# Mapping a nanobody's interface with an MmcQ-like protein

The target was an MmcQ-like protein: MLTEERFCKLALGFPEAVQSGHFDVTDFRVRGKIFATLRPKDGRAVVKLSPDEQRLLMETAAGQFEPIPGSWGQRGWTRVVLDMADEASVRHAMAMGWRSVAPKTLLQAAP

The binder started as this nanobody, numbered sequentially along the chain: QVQLVESGGGLVQAGGSLRLSCAASGYTNDIYLVGWFRQAPGKEREGVAAMFLEDDRTLYADSVKGRFTISRDKGKNTVYLQMDSLKPEDTATYYCAALSDSSDNPGDFQWGQGTQVTVSS

Predicted complex (target, then binder):
Amino acid sequence: MLTEERFCKLALGFPEAVQSGHFDVTDFRVRGKIFATLRPKDGRAVVKLSPDEQRLLMETAAGQFEPIPGSWGQRGWTRVVLDMADEASVRHAMAMGWRSVAPKTLLQAAP
Amino acid sequence: QVQLVESGGGLVQAGGSLRLSCAASGYTNDIYLVGWFRQAPGKEREGVAAMFLEDDRTLYADSVKGRFTISRDKGKNTVYLQMDSLKPEDTATYYCAALSDSSDNPGDFQWGQGTQVTVSS
């Protein structure tokens, strides 16, 4: 089980991660690119993955991740099932998303 | 620029064991995740196991938990999949896949060519 507050803290722990918002959706960005979002009203937490990353996590961390509906889910945008998710799995998923959009110079500086 | 070569597949009777190896070469220092996938004829490729190399955390599909173990040899850039208590349903081509920071396409796995595992009843 992961709280929305903890989800936010995890996202902001990545290098150069910033929080932004539009209406009732919070997003987390690195250099302008989104790697995670949160809609507190619905408890909807999302990480940006590739389709293959999504498939791997859905199958090896069953019950914790599912594609969002429609073409966005087909592109790899993945809902974190906060009630079922463990923090380490979510941290790794966020790291995959952050690495997919971060500039290479940040990747080379990452631990 | 990462190259992956699987080995260790073969024919085995139900209840038997196999150990698959995935040897990585090239720019291996930037690999941060290794996964095993499998694909049976007429089915979609599915994830089996994953290892995050930064902390050695492992994850497994429910269908293989308790039977399969992913591990690695840090000195040889090799990841293993120990498969015990094999069932006919485990028959598939097994693929090693890796994520690397040096990839031209972030988030895209580099795939090995696969090794066949056949489990007879």

All structures and binding changes described here are a model's predictions for each variant, not measurements.

## CDR3, CDR2 and the surroundings of target L56

The first mutant carried S102F, in the nanobody's CDR3 loop, and for this binder the substitution was predicted to hinder binding. The original serine only grazed target K104. With a bulky phenylalanine in its place, the nanobody could not be positioned reliably on the target, so there were no trustworthy new contacts to explain the loss. The starting design remained the current lead.

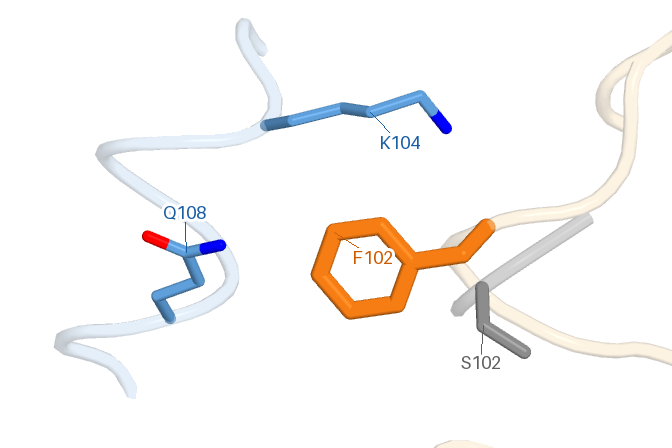
The binder's S102F substitution beside target K104 and Q108, with the old side chain in gray, the new one in orange and target residues in blue. These views use one predicted model apiece and draw its polar contacts as dashes; the description keeps to bonds found in a majority of the models.

With L59H, in CDR2, the modelled complex seemed more loosely bound. The leucine had rested against target T60. In the mutant the nanobody shifted, the histidine lay against target F23 instead, and binder R57 lost its hydrogen bond to target S89. A more polar ring may have been a poor replacement for the leucine's nonpolar contact, and the substitution was dropped.

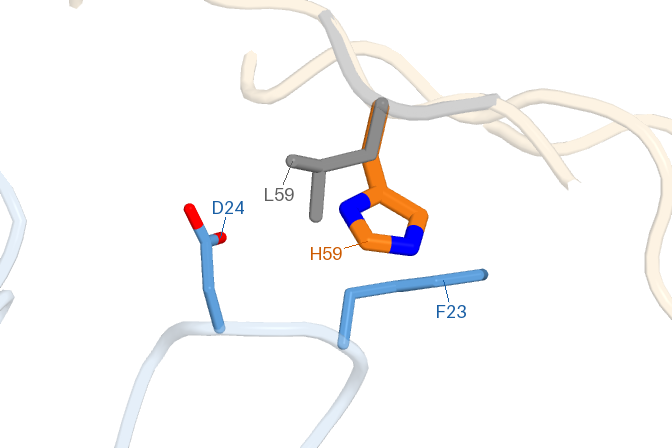
L59H near target F23 and D24, with the old binder laid onto the new pose.

The CDR1 mutant L33M was classed as neutral for predicted affinity. Leucine had touched two hydrophobic target residues, L56 and M96, whereas methionine touched only L56. A flexible, nonpolar side chain that still reached target L56 was apparently enough, but it offered no advantage, and the current lead kept its leucine.

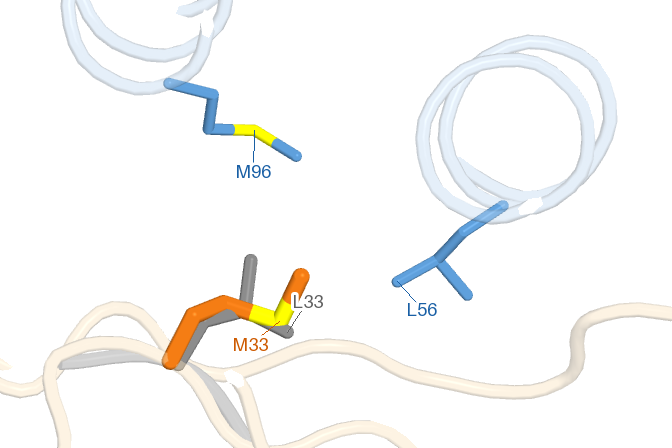
L33M with target L56 and M96.

For this binder, A50Q in CDR2 was expected to hinder binding severely. The alanine's methyl group had sat against target L56, and the glutamine mutant had no dependable binding geometry. One plausible reading is that a longer, polar side chain could not fit where a small nonpolar one met the target's leucine. The alanine stayed.

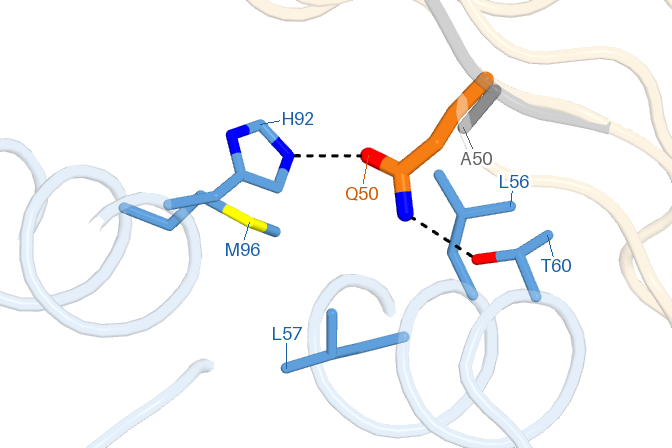
A50Q among target L56, L57, T60, H92 and M96.

## CDR3 beside target K104

With S102D, the predicted complex seemed far more loosely bound. Since the serine lay at the edge of target K104, an aspartate might have formed a salt bridge, yet no convincing arrangement of the two proteins emerged. The contacts left the loss unexplained, and the substitution was discarded. A nearby opposite charge was no guarantee of a gain.

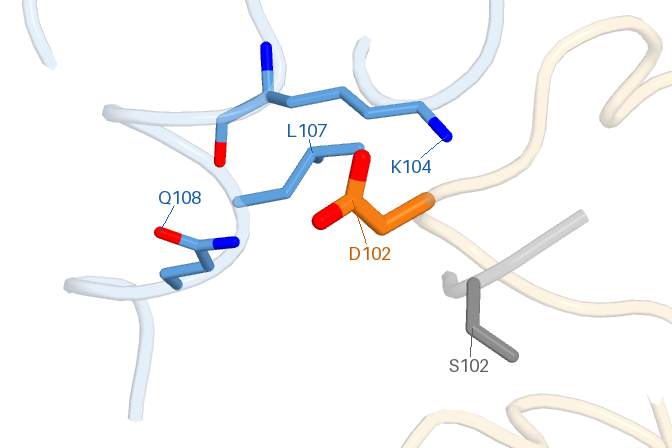
S102D laid onto the earlier design's pose, with target K104, L107 and Q108.

Next door, the mutant S103P came out as strongly affinity-reducing in the prediction. Binder S103 had made a backbone hydrogen bond to target K104, while the proline mutant's placement was uncertain. Proline restricts backbone angles and lacks an amide hydrogen, so it may have disrupted that bond or the loop shape supporting it. The current lead was unchanged.

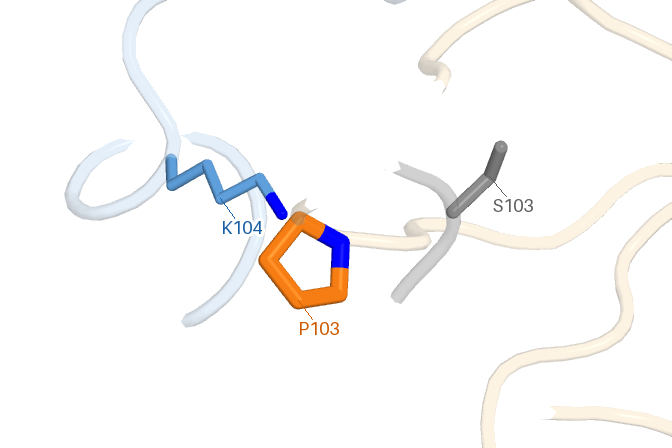
S103P laid onto the earlier design's pose, next to target K104.

## Facing target T60 and L56

For this binder, L59N was predicted to hinder binding greatly. Leucine had supplied a contact with target T60, and with asparagine the model could not settle on how the proteins met. Both polar replacements at this CDR2 position, histidine and asparagine, fared worse than leucine, suggesting that its nonpolar surface mattered. The leucine was retained.

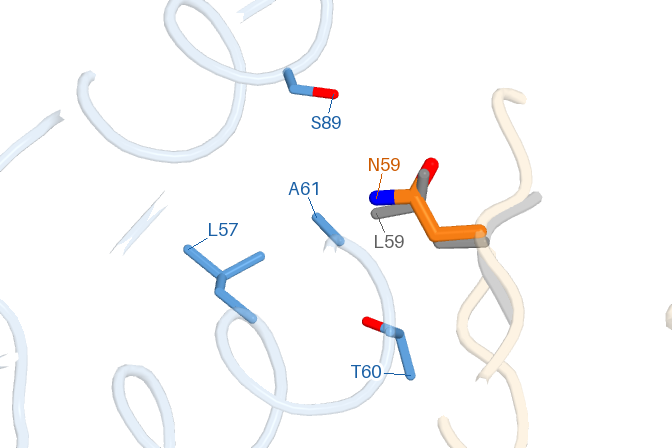
L59N with target L57, T60, A61 and S89.

With L33K, the computed complex seemed much more loosely bound. The leucine's contacts with target L56 and M96 gave way to a structure too uncertain to interpret. Methionine, also long and flexible, had been tolerated here, so the likelier problem was placing lysine's charge against a hydrophobic patch. This mutant was set aside too.

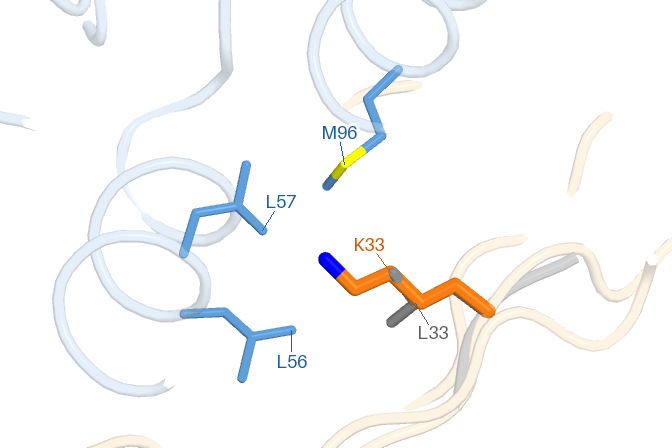
L33K laid onto the earlier design's pose, with target L56, L57 and M96.

## CDR3 along the target's C-terminal end

The CDR3 mutant D101T was classed as strongly affinity-enhancing in the prediction. Aspartate had formed a salt bridge with target R99 and leaned on target L107. Threonine gave up the salt bridge and kept the leucine contact. No new contact accounted for so large a gain, though an uncharged side chain with a methyl group may have been a better neighbor for target L107. This mutant became the current lead.

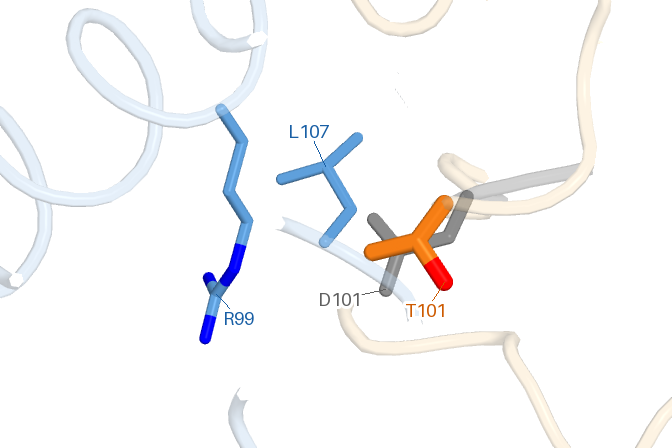
D101T with target R99 and L107.

For this binder, now carrying T101, S102F was predicted to help binding. In this background the serine made a backbone hydrogen bond to target K104, while phenylalanine lay against target L107 and Q108. Elsewhere, binder Y32 gained a hydrogen bond to target E53, binder F109 lost its contact with that glutamate, and binder D108 came close to the similarly charged target D52.

The same substitution had lowered predicted binding in the starting design, and the two backgrounds differed only by D101T. The threonine may have let the loop present the aromatic ring to the target's helix. The current lead now carried both substitutions.

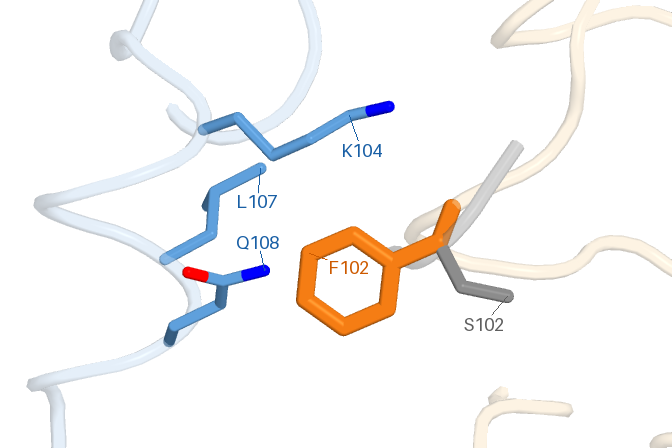
S102F with target K104, L107 and Q108.

## CDR1 and CDR2

With N29G, in CDR1, the modelled complex seemed about as tightly bound as before. Neither asparagine nor glycine made a consistent contact with the target, which fit the lack of effect. The substitution was not carried forward.

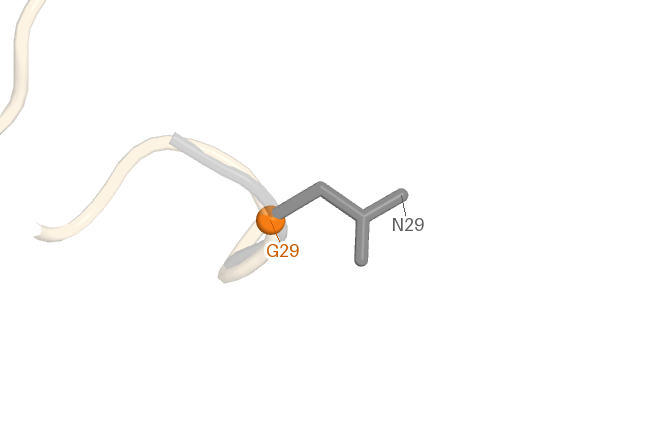
N29G, with no target residue close enough to be drawn.

The CDR2 mutant F52W ranked as strongly reducing predicted affinity. Phenylalanine had nestled against target H92 and M96, and tryptophan kept both contacts while adding a hydrogen bond to the histidine. However, the hydrogen bond from binder Y32 to target E53 disappeared, as did one between the backbones of binder Y60 and target T60. Binder D108 also moved away from target D52. The larger ring probably nudged the wider interface out of register, costing more than it gained locally. The phenylalanine stayed.

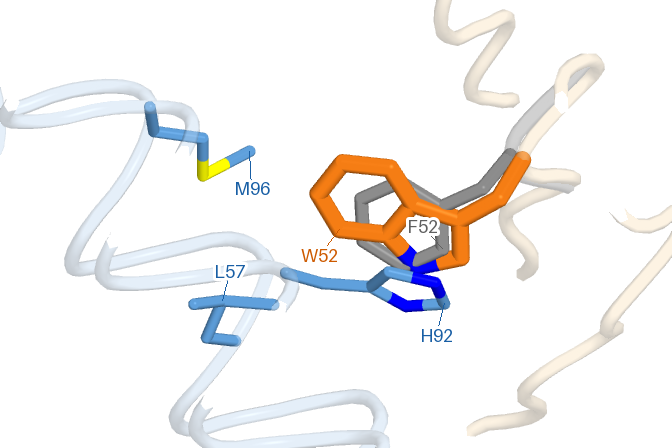
F52W with target L57, H92 and M96.

For this binder, L33I was expected to hinder binding sharply. In the current lead, the leucine touched target L56. Isoleucine touched target M96 instead, and the backbone bond between binder Y60 and target T60 was again lost. Isoleucine is the same size as leucine but branches closer to the backbone, which may have kept it from reaching target L56, the contact that the tolerated methionine had preserved. The substitution was rejected.

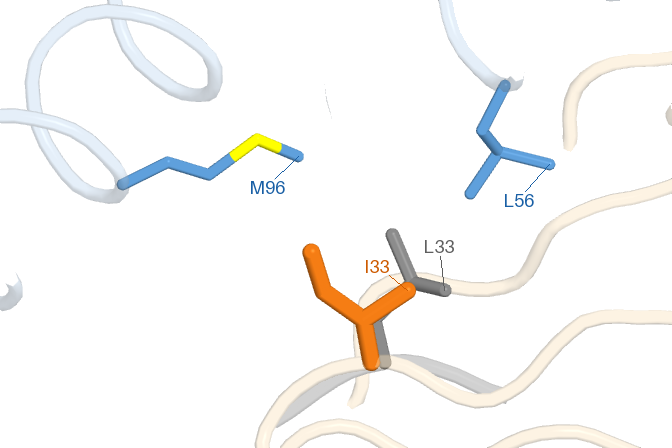
L33I with target L56 and M96.

## Around target D52, E53 and R91

With D108K, in CDR3, the predicted complex seemed more tightly bound. The aspartate had sat close to target D52, putting two negative charges together. Lysine made only glancing contact with that residue, so the benefit more likely came from relieving repulsion than from forming a strong ion pair. Binder T101 also gained a hydrogen bond to target R99. D108K joined the current lead.

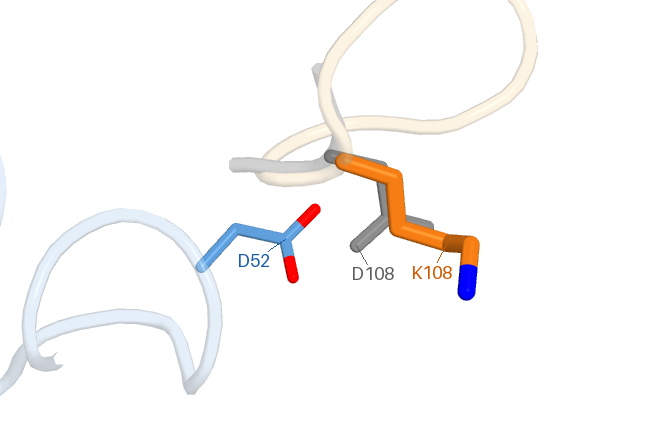
D108K beside target D52.

The CDR3 mutant L99M was classed as affinity-neutral in the prediction. Leucine and methionine both rested against target E53, and the two similarly sized nonpolar side chains appeared to do the same job. The current lead kept its leucine.

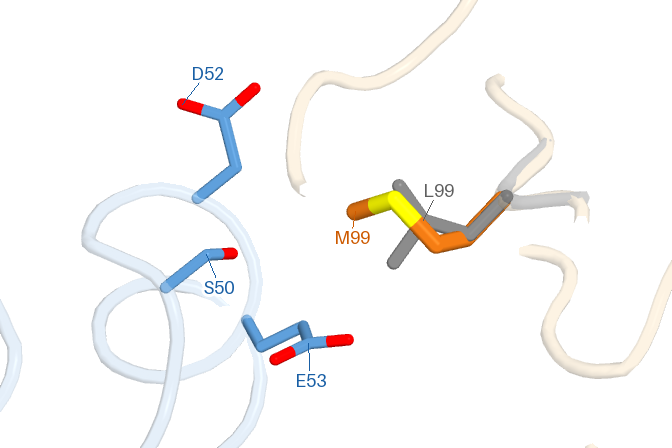
L99M with target S50, D52 and E53.

For this binder, E54A in CDR2 was predicted to leave binding about the same. The glutamate had formed a salt bridge with target R91, whereas alanine had no lasting contact. The bridge may have contributed little overall, as often happens when water can solvate both charges nearly as well. The substitution was not adopted.

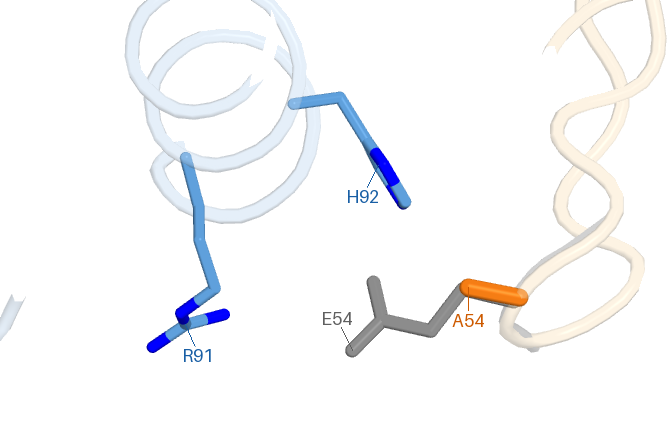
E54A with target R91 and H92.

## The whole interface

The best design combined D101T, S102F and D108K, all in CDR3. It was predicted to bind far better than the starting nanobody, and its interface was modelled with confidence.

Its sequence was: QVQLVESGGGLVQAGGSLRLSCAASGYTNDIYLVGWFRQAPGKEREGVAAMFLEDDRTLYADSVKGRFTISRDKGKNTVYLQMDSLKPEDTATYYCAALSTFSDNPGKFQWGQGTQVTVSS

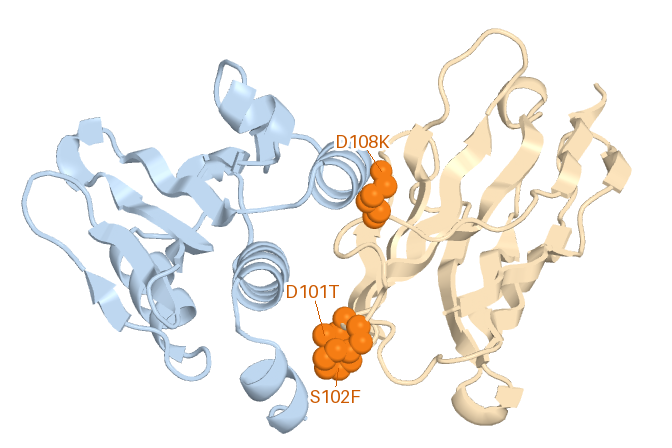
The final complex, with the target in pale blue, the binder in pale orange and the side chains changed by D101T, S102F and D108K as orange spheres.

The predictions favored a closely fitted hydrophobic center. Binder L33, F37, A50 and F109 gathered around target L56, binder F52 covered target L57, H92 and M96, and binder L59 met target T60. Among the side chains tried, that meant leucine or methionine at binder position 33, a small alanine at 50, phenylalanine at 52 and leucine at 59. Polar contacts surrounded this center, including binder Y32 with target E53, binder D55 with target H92 and binder R57 with target D86, although those positions were never substituted.

In CDR3, the predictions favored threonine at 101 and, once it was present, phenylalanine at 102, both against target L107. They also preferred lysine to aspartate at binder position 108, near target D52. Binder positions 29, 54 and 99 each tolerated the one substitution tried.

The changes to avoid, by these predictions, were a charge or early branching at binder position 33, a long polar side chain at 50, a larger ring at 52, polar replacements at 59 and, at least in the starting loop, aspartate at 102 or proline at 103.